The target is a cupin superfamily protein from Gammaproteobacteria, or possibly one domain of it: MDKILVEHHASPAKLEVIGVYDWPIWTRDVSTFPWHYEKREVCYFLEGEAIVTPDGGEPVTLGRGDFVTFPAGLSCTWDIRAPVRKHYDLG

The starting binder is a nanobody, numbered sequentially along its chain: EVQLQASGGGLVQAGGSLRLSCAASRSIFSFYEMGWYRQAPGKQRELVASIFLGGYTYYPDSVKGRFAISRDNAENTVYLQMNSLKPEDTAVYYCNTMAYDGSDFWGQGTQVTVSS

Predicted starting complex, target first:
């Protein structure tokens, strides 16, 4: 199983080239919920703070400026600590 | 807009079973996730089952092995089969869906009361 990939300071040029800002927006208030990725998801965090813990794995802290890839087949728990806004694309 | 209709609650003795239904006014394939929550008086609402578009299911430890979520695509309905019911399962049960943009829609609740 592939792991969550995080680029903490994604280059603005890279984001423009791949078209991240044209992707749809996902938002969620402070909450905790399970999640399952049937497809790979690529996303870019605009605001917020979340801790994502893969089942049987180590927690990953995510926030503003993070460019993140969630692998297909991942099961995890999201713990949103500050309201999240992110662009997302499903593979 | 999406309308969700939860039904099937009632009074049951401990050890008994109930089957809850949540009918959606639109295709359930319009949602990434559908779930059941419950809330007892004075307690926080808690998730008891989720089903994802591809069929993956999730249950917290408190109900795992006793509750089963399923769906009927032809009827646009999600079910919660509750077995081996305990008095602590007494609550109002709500169904919910989550759209791909993170927004959610809630059904009206149905009361489940488990007597000892």
């Amino acid at each position: 199983m592939d792991k969550i990939l995080v680029e903490h300071h994604a280059s603005p040029a890279k984001l423009e080239v791949i078209g991240v800002y044209d992707w749809p927006i996902w938002t969620r208030d402070v909450s905790t919920f399970p999640w399952h990725y049937e497809k790979r998801e690529v996303c870019y965090f605009l605001e917020g703070e979340a801790i994502v813990t893969p089942d049987g794995g180590e927690p990953v802290t995510l926030g503003r400026g993070d460019f993140v890839t969630f692998p297909a087949g991942l099961s995890c728990t999201w713990d949103i600590r500050a309201p999240v806004r992110k662009h997302y694309d499903l593979g | 807009e999406v309308q969700l209709q939860a039904s099937g609650g009632g009074l049951v003795q401990a050890g008994g079973s109930l089957r809850l239904s949540c009918a959606a006014s639109r295709s359930i394939f319009s949602f990434y996730e559908m779930g059941w929550y419950r809330q007892a008086p004075g307690k926080q609402r808690e998730l008891v089952a989720s089903i994802f578009l591809g069929g993956y299911t999730y249950y917290p430890d408190s109900v795992k092995g006793r509750f089963a979520i399923s769906r009927d695509n032809a009827e646009n309905t999600v079910y919660l089969q509750m077995n081996s019911l305990k008095p602590e399962d007494t609550a109002v049960y709500y169904c919910n869906t989550m759209a791909y943009d993170g927004s959610d829609f809630w059904g009206q609740g149905t009361q489940v009361t488990v007597s000892s």

All structures and outcomes described here are computed rather than measured, and real binding may differ.

The substitution E33V is predicted to tighten the binder's hold on the target. In the binder's CDR1 loop, Glu33 rests against the target's Trp35, and valine keeps that contact. A small hydrophobic side chain probably suits the indole ring better than a carboxylate, which is costly to shield from water. This mutant becomes the reference, the best design so far and the basis for further changes.

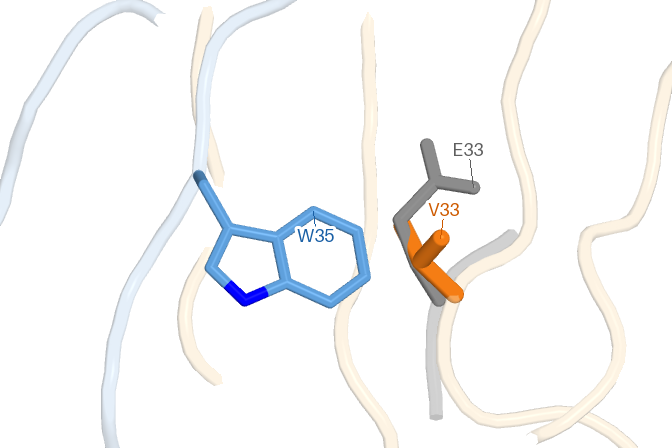
E33V beside the target's Trp35, with the old side chain gray, the new one orange and the target blue. Here and below, any dashes link polar atoms that lie close in one sampled model; the discussion ignores those that don't recur across predictions.

For Y32V with V33I, the predicted consequence is worse binding. The binder's Tyr32 lies against the target's Trp35 and hydrogen-bonds to the backbone of neighboring His36, a bond that a valine side chain cannot make. The mutant has no reliable placement on the target, and the effects of the two substitutions cannot be separated. The reference stands.

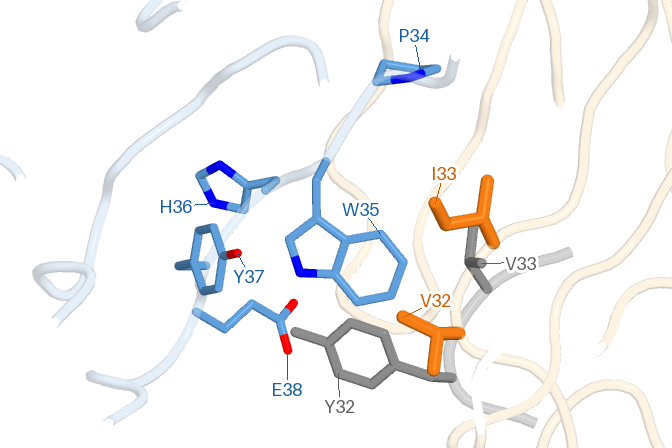
Y32V and V33I, with target residues Pro34 through Glu38.

The computed outcome of Y32L with D104T is a large loss in engagement of the target, and no dependable complex emerges. Leucine lacks the ring and hydroxyl of the binder's Tyr32, while threonine lacks the charge with which its Asp104 forms a salt bridge to the target's Arg28. Either loss could matter, and both substitutions are dropped.

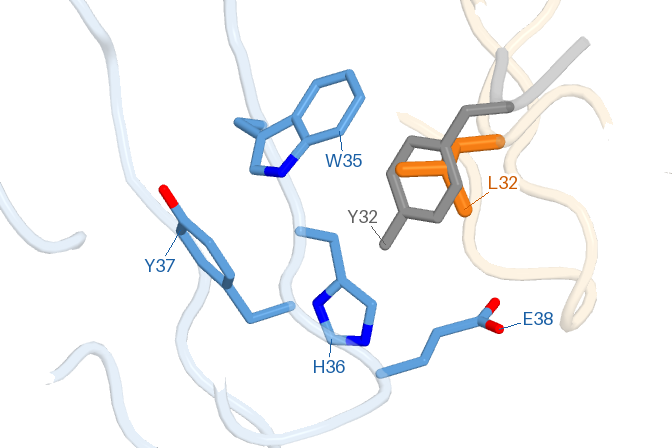
Y32L, with target residues Trp35 through Glu38.

The L53R mutant is expected to bind about as well as the reference. In the binder's CDR2, leucine and arginine alike only graze the target's Glu38. Opposite charges need not help merely by being near each other, and no salt bridge appears here. The reference keeps its leucine.

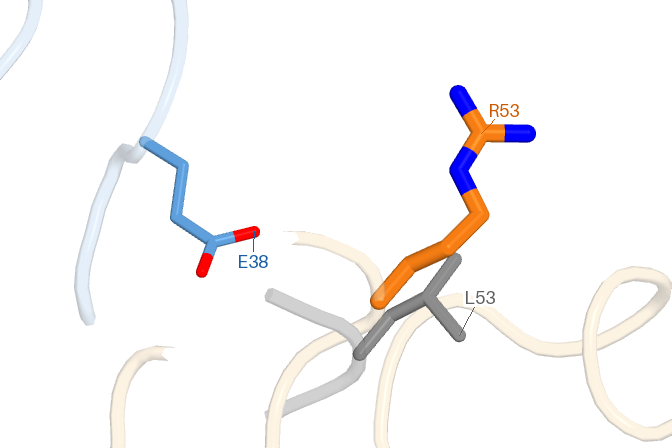
L53R beside the target's Glu38.

Together, Y58R and G102A leave the predicted hold far looser, with no trustworthy binding arrangement. In the reference, the binder's Tyr58 sits against the target's Pro34, and the backbone of its Gly102, in CDR3, hydrogen-bonds to the target's Arg28. Arginine may suit the nonpolar proline poorly, or alanine may restrict a loop shape that glycine permits. Neither is retained.

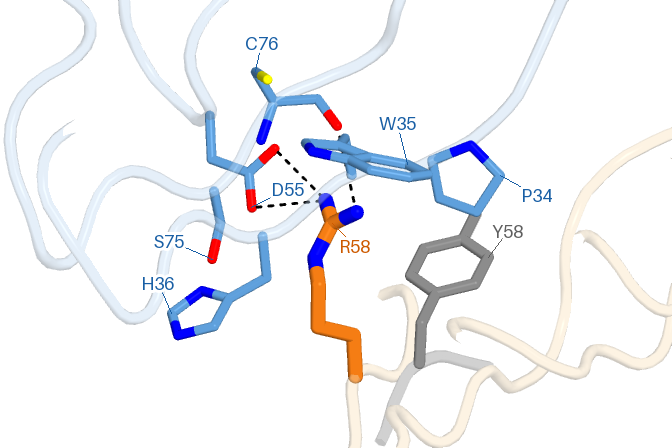
Y58R, with target residues including Pro34, His36 and Ser75.

With V33Y, predicted binding worsens sharply. The binder's Val33 fits against the target's Trp35, whereas the tyrosine mutant cannot be positioned with any certainty. Since valine and glutamate both fit here, the likely problem is the bulk of a rigid aromatic ring. Valine stays.

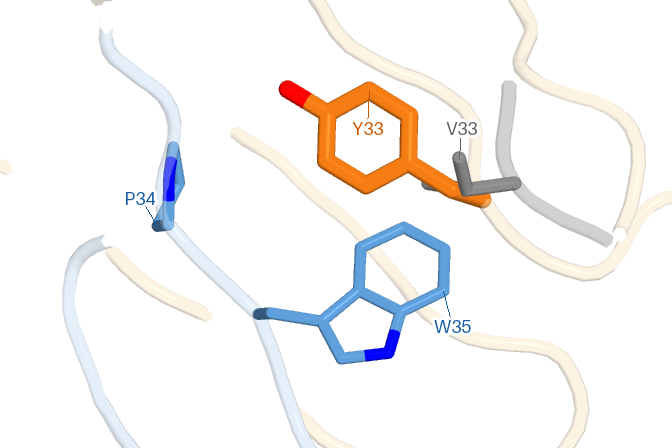
V33Y beside the target's Pro34 and Trp35.

The modelled result of F52V with D101L is a large loss of engagement. The binder's Phe52 covers the target's Trp35 and His36, and its Asp101 shares a backbone-to-backbone hydrogen bond with the target's Thr27. Valine offers less packing surface, and leucine may disturb a polar stretch of loop, but the mutant's placement is too uncertain to confirm either idea. The reference is unchanged.

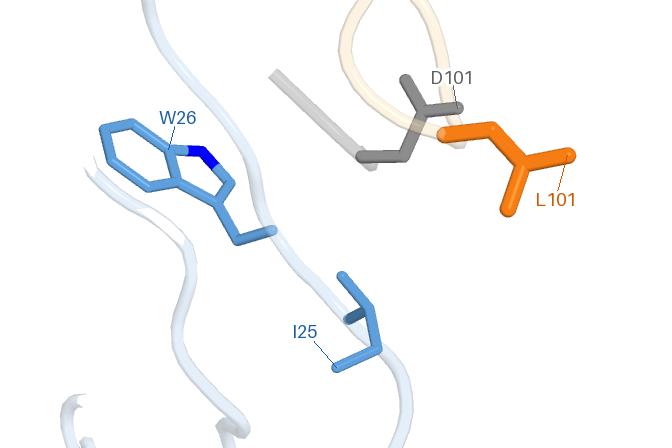
D101L near the target's Ile25 and Trp26, with the mutant superimposed on the bound reference.

The mutant carrying Y58V and S103K is expected to bind more avidly than the reference. The binder's Val58 preserves the contact with the target's Pro34, so an aromatic ring appears unnecessary there. Its Lys103, like the serine before it, only brushes the target's Thr27. Elsewhere, the binder's Tyr56 now settles against the target's Ser75. Neither substitution can be credited alone, and both pass into the new reference.

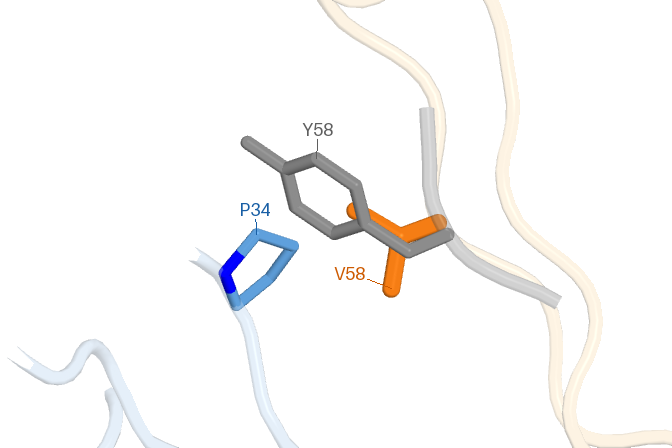
Y58V beside the target's Pro34.

Combining L53R with A99R makes the predicted hold far tighter. Binder position 53 trades a backbone hydrogen bond to the target's Glu38 for a glancing contact, and position 99, previously without a steady partner, just reaches the target's Trp35.

The larger changes involve other binder residues. Met98 gains packing against the target's Phe33, and Tyr100 gains packing against the target's Trp35 and a hydrogen bond to its Glu41, while Val33 largely withdraws from that tryptophan. Because L53R alone changed little in an earlier reference, Arg99 may be helping to reseat CDR3, although it is not tested by itself. The double mutant becomes the reference.

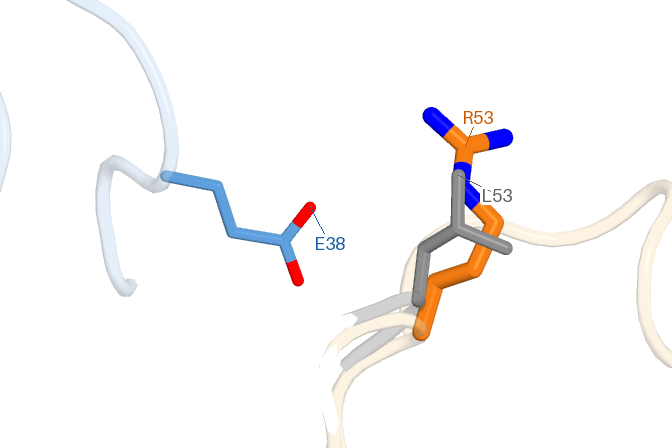
L53R with the target's Glu38.

The predicted consequence of G54S with K103E is weaker binding. The binder's Ser54 keeps glycine's backbone hydrogen bond to the target's Glu38 and adds packing and a side-chain bond to it. Its Glu103 loses lysine's faint contact with the target's Thr27. These contacts do not readily explain the decline, a reminder that added interactions need not improve a design. The pair is discarded.

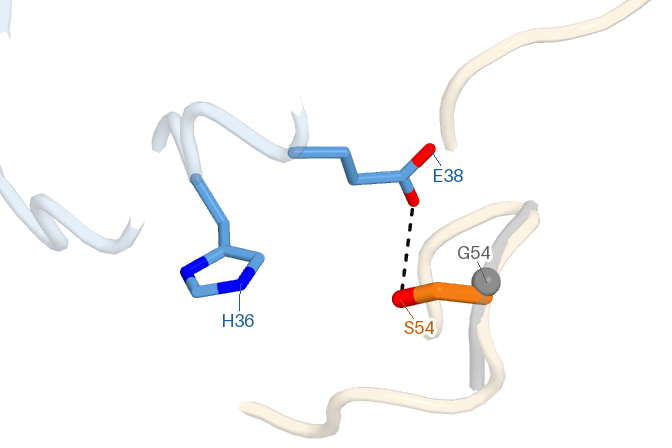
G54S near the target's His36 and Glu38.

For D101Y, the computed outcome is a large loss of engagement. The new tyrosine leans against the target's Trp26, but the main-chain hydrogen bond between the binder's Asp101 and the target's Thr27 disappears. Accommodating the ring may pull the loop out of line with this target strand. Aspartate is retained.

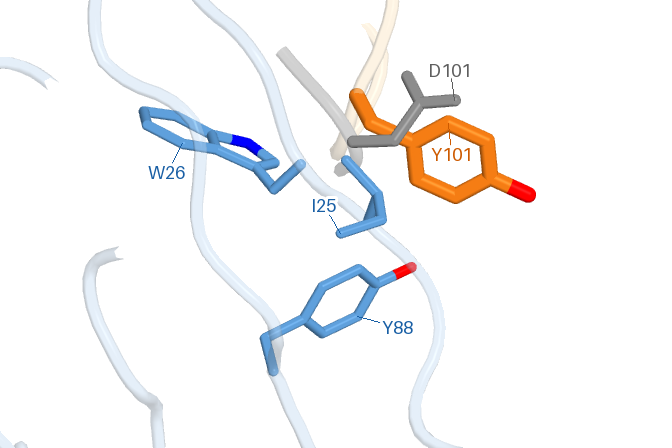
D101Y, with the target's Ile25, Trp26 and Tyr88.

The D101T mutant is expected to bind less avidly than the reference. Threonine contacts the target's Trp26 and hydrogen-bonds to the target backbone at Ile25 and Thr27, yet the bond between the two backbones is again lost. The penalty is smaller than with tyrosine, perhaps because these new bonds partly compensate. The binder keeps Asp101.

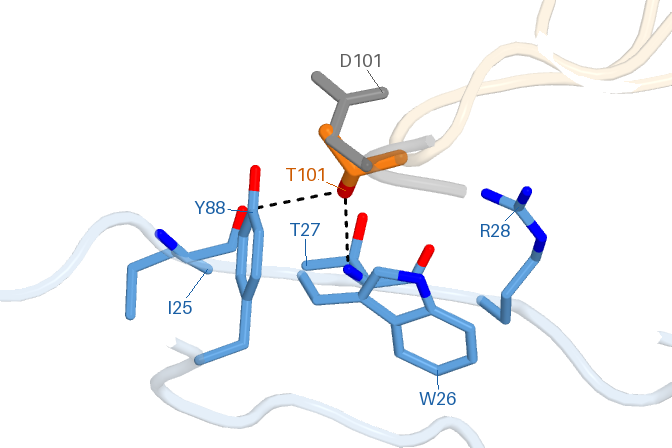
D101T, with target residues Ile25 through Arg28 and Tyr88.

Introducing Y32W and G102L leaves the modelled hold far looser, and the binder finds no convincing position. In the reference, its Tyr32 lies against the target's Trp35 and Glu38 and bonds to the target backbone at His36 and Glu38. Tryptophan is larger and has no hydroxyl, while leucine may distort the backbone through which the binder's Gly102 reaches the target's Arg28. Neither is carried forward.

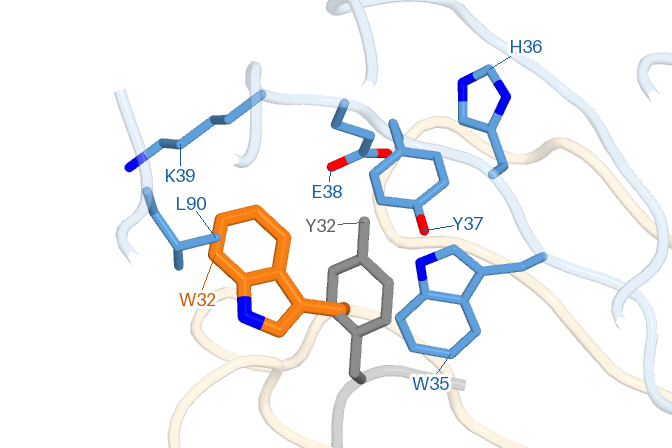
Y32W, with target residues Trp35 through Lys39 and Leu90.

When Y100L accompanies G102R, predicted binding worsens greatly. The binder's Tyr100 nestles among the target's Trp35, Glu41, Tyr88 and Leu90, bonding to Glu41 through its hydroxyl and to the target's Trp26 through its backbone. The mutant yields no reliable complex and is set aside. Losing the tyrosine is a plausible cause, but so is replacing the flexible glycine.

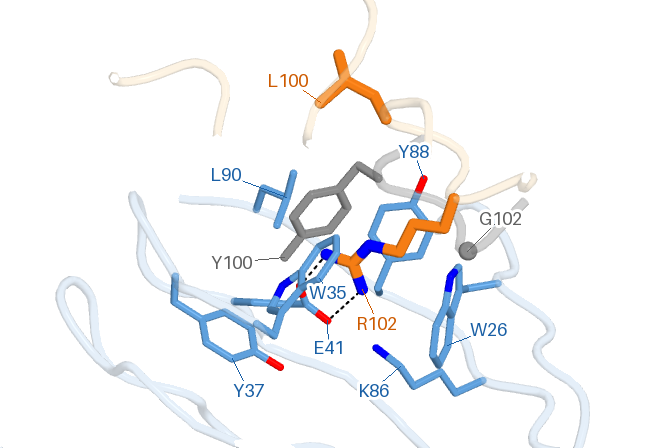
Y100L and G102R, with target residues including Trp35, Glu41, Tyr88 and Leu90.

The predicted outcome of Y100I with K103L is a large loss of engagement. The binder's Ile100 keeps the backbone bond to the target's Trp26 and the contact with its Leu90, but gives up the target's Trp35, Glu41 and Tyr88. The binder's Leu103 has no steady partner. As lysine made only a marginal contact, the missing tyrosine is the likelier cause, though it is not isolated. The reference stands.

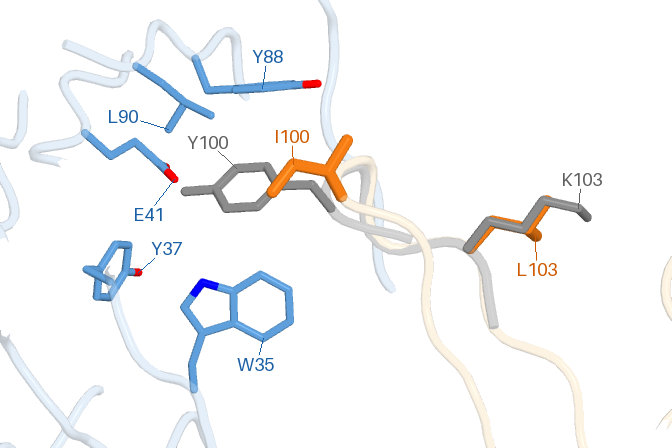
Y100I and K103L, with the target's Trp35, Tyr37, Glu41, Tyr88 and Leu90.

The mutant with V33L and Y56R is expected to bind far less avidly than the reference. The binder's Leu33 gains packing against the target's Pro34 and Trp35. Its Arg56 still contacts the target's His36 and adds a hydrogen bond there, but loses tyrosine's interactions with the target's Ser75. The binder's Tyr32 and Gly54 also let go of the target's Glu38, suggesting that local gains come at the price of a shifted interface. Both substitutions are dropped.

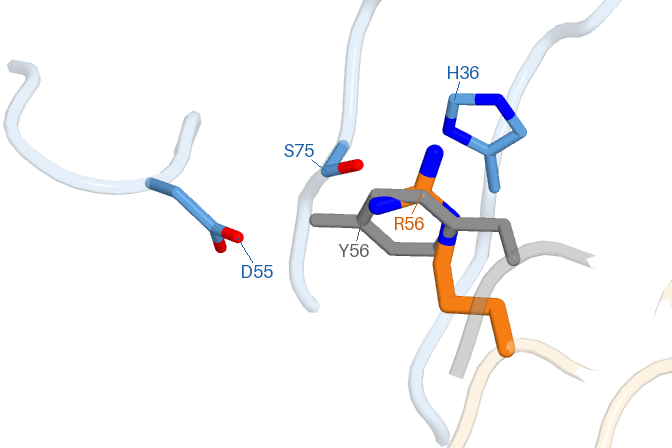
Y56R, with the target's His36, Asp55 and Ser75.

Together, Y100N and D101N make the predicted hold far looser. The binder's Asn101 preserves the backbone pairing with the target's Thr27, but its Asn100 makes only a backbone bond to the target's Tyr88 in place of tyrosine's whole network. Renewed packing of the binder's Val33 against the target's Trp35 does not make up the difference. The contacts point to position 100, although the lost charge at 101 may contribute. Neither substitution is kept.

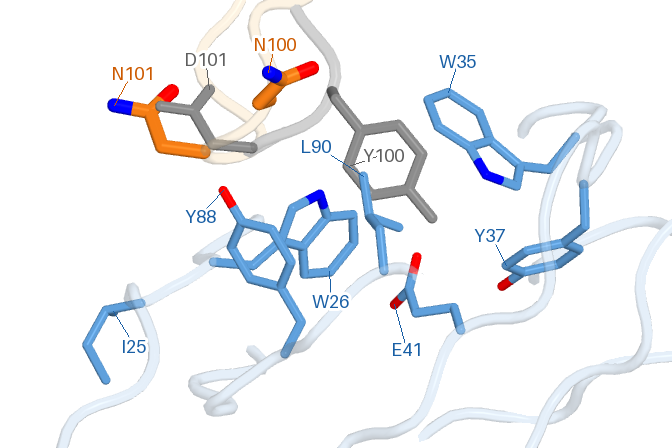
Y100N and D101N, with target residues including Trp26, Trp35, Glu41 and Tyr88.

The best design overall carries E33V, L53R, Y58V, A99R and S103K. Its interface is modelled with confidence, and it is predicted to bind far better than the starting nanobody.

Its sequence is: EVQLQASGGGLVQAGGSLRLSCAASRSIFSFYVMGWYRQAPGKQRELVASIFRGGYTVYPDSVKGRFAISRDNAENTVYLQMNSLKPEDTAVYYCNTMRYDGKDFWGQGTQVTVSS

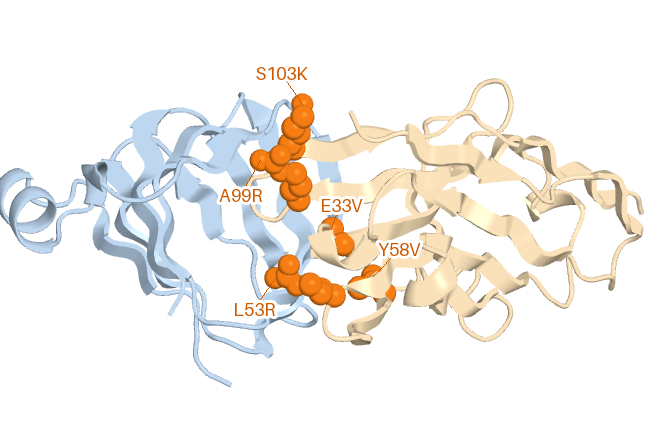
The final complex, with the target pale blue, the binder pale orange and the side chains that differ from the start shown as orange spheres.

Against this target, the predictions favor aromatic side chains gathered around the strand that carries its Trp35 and His36. The binder supplies Tyr32, Phe52, Tyr56 and Tyr100, and each tyrosine combines packing with hydrogen bonding. Nonpolar binder residues complete the surface: Leu47 and Val58 meet the target's Pro34, and Met98 meets the target's Arg28, Phe33 and Trp35. The favored polar contacts run from the binder's backbone at Gly54, Asp101 and Gly102 to the target's Glu38, Thr27 and Arg28, respectively, with a salt bridge from the binder's Asp104 to that same arginine.

The predictions also favor a compact valine at binder position 33. Basic residues at 53, 99 and 103 belong to the improved combinations, though they scarcely touch the target and any benefit may be indirect. The clearest things to avoid are a bulky ring at 33 and replacements at 101 that break the backbone pairing. On the less direct evidence of double mutants, a binder should also keep its four interface aromatics, the glycine at 102 and the acid at 104.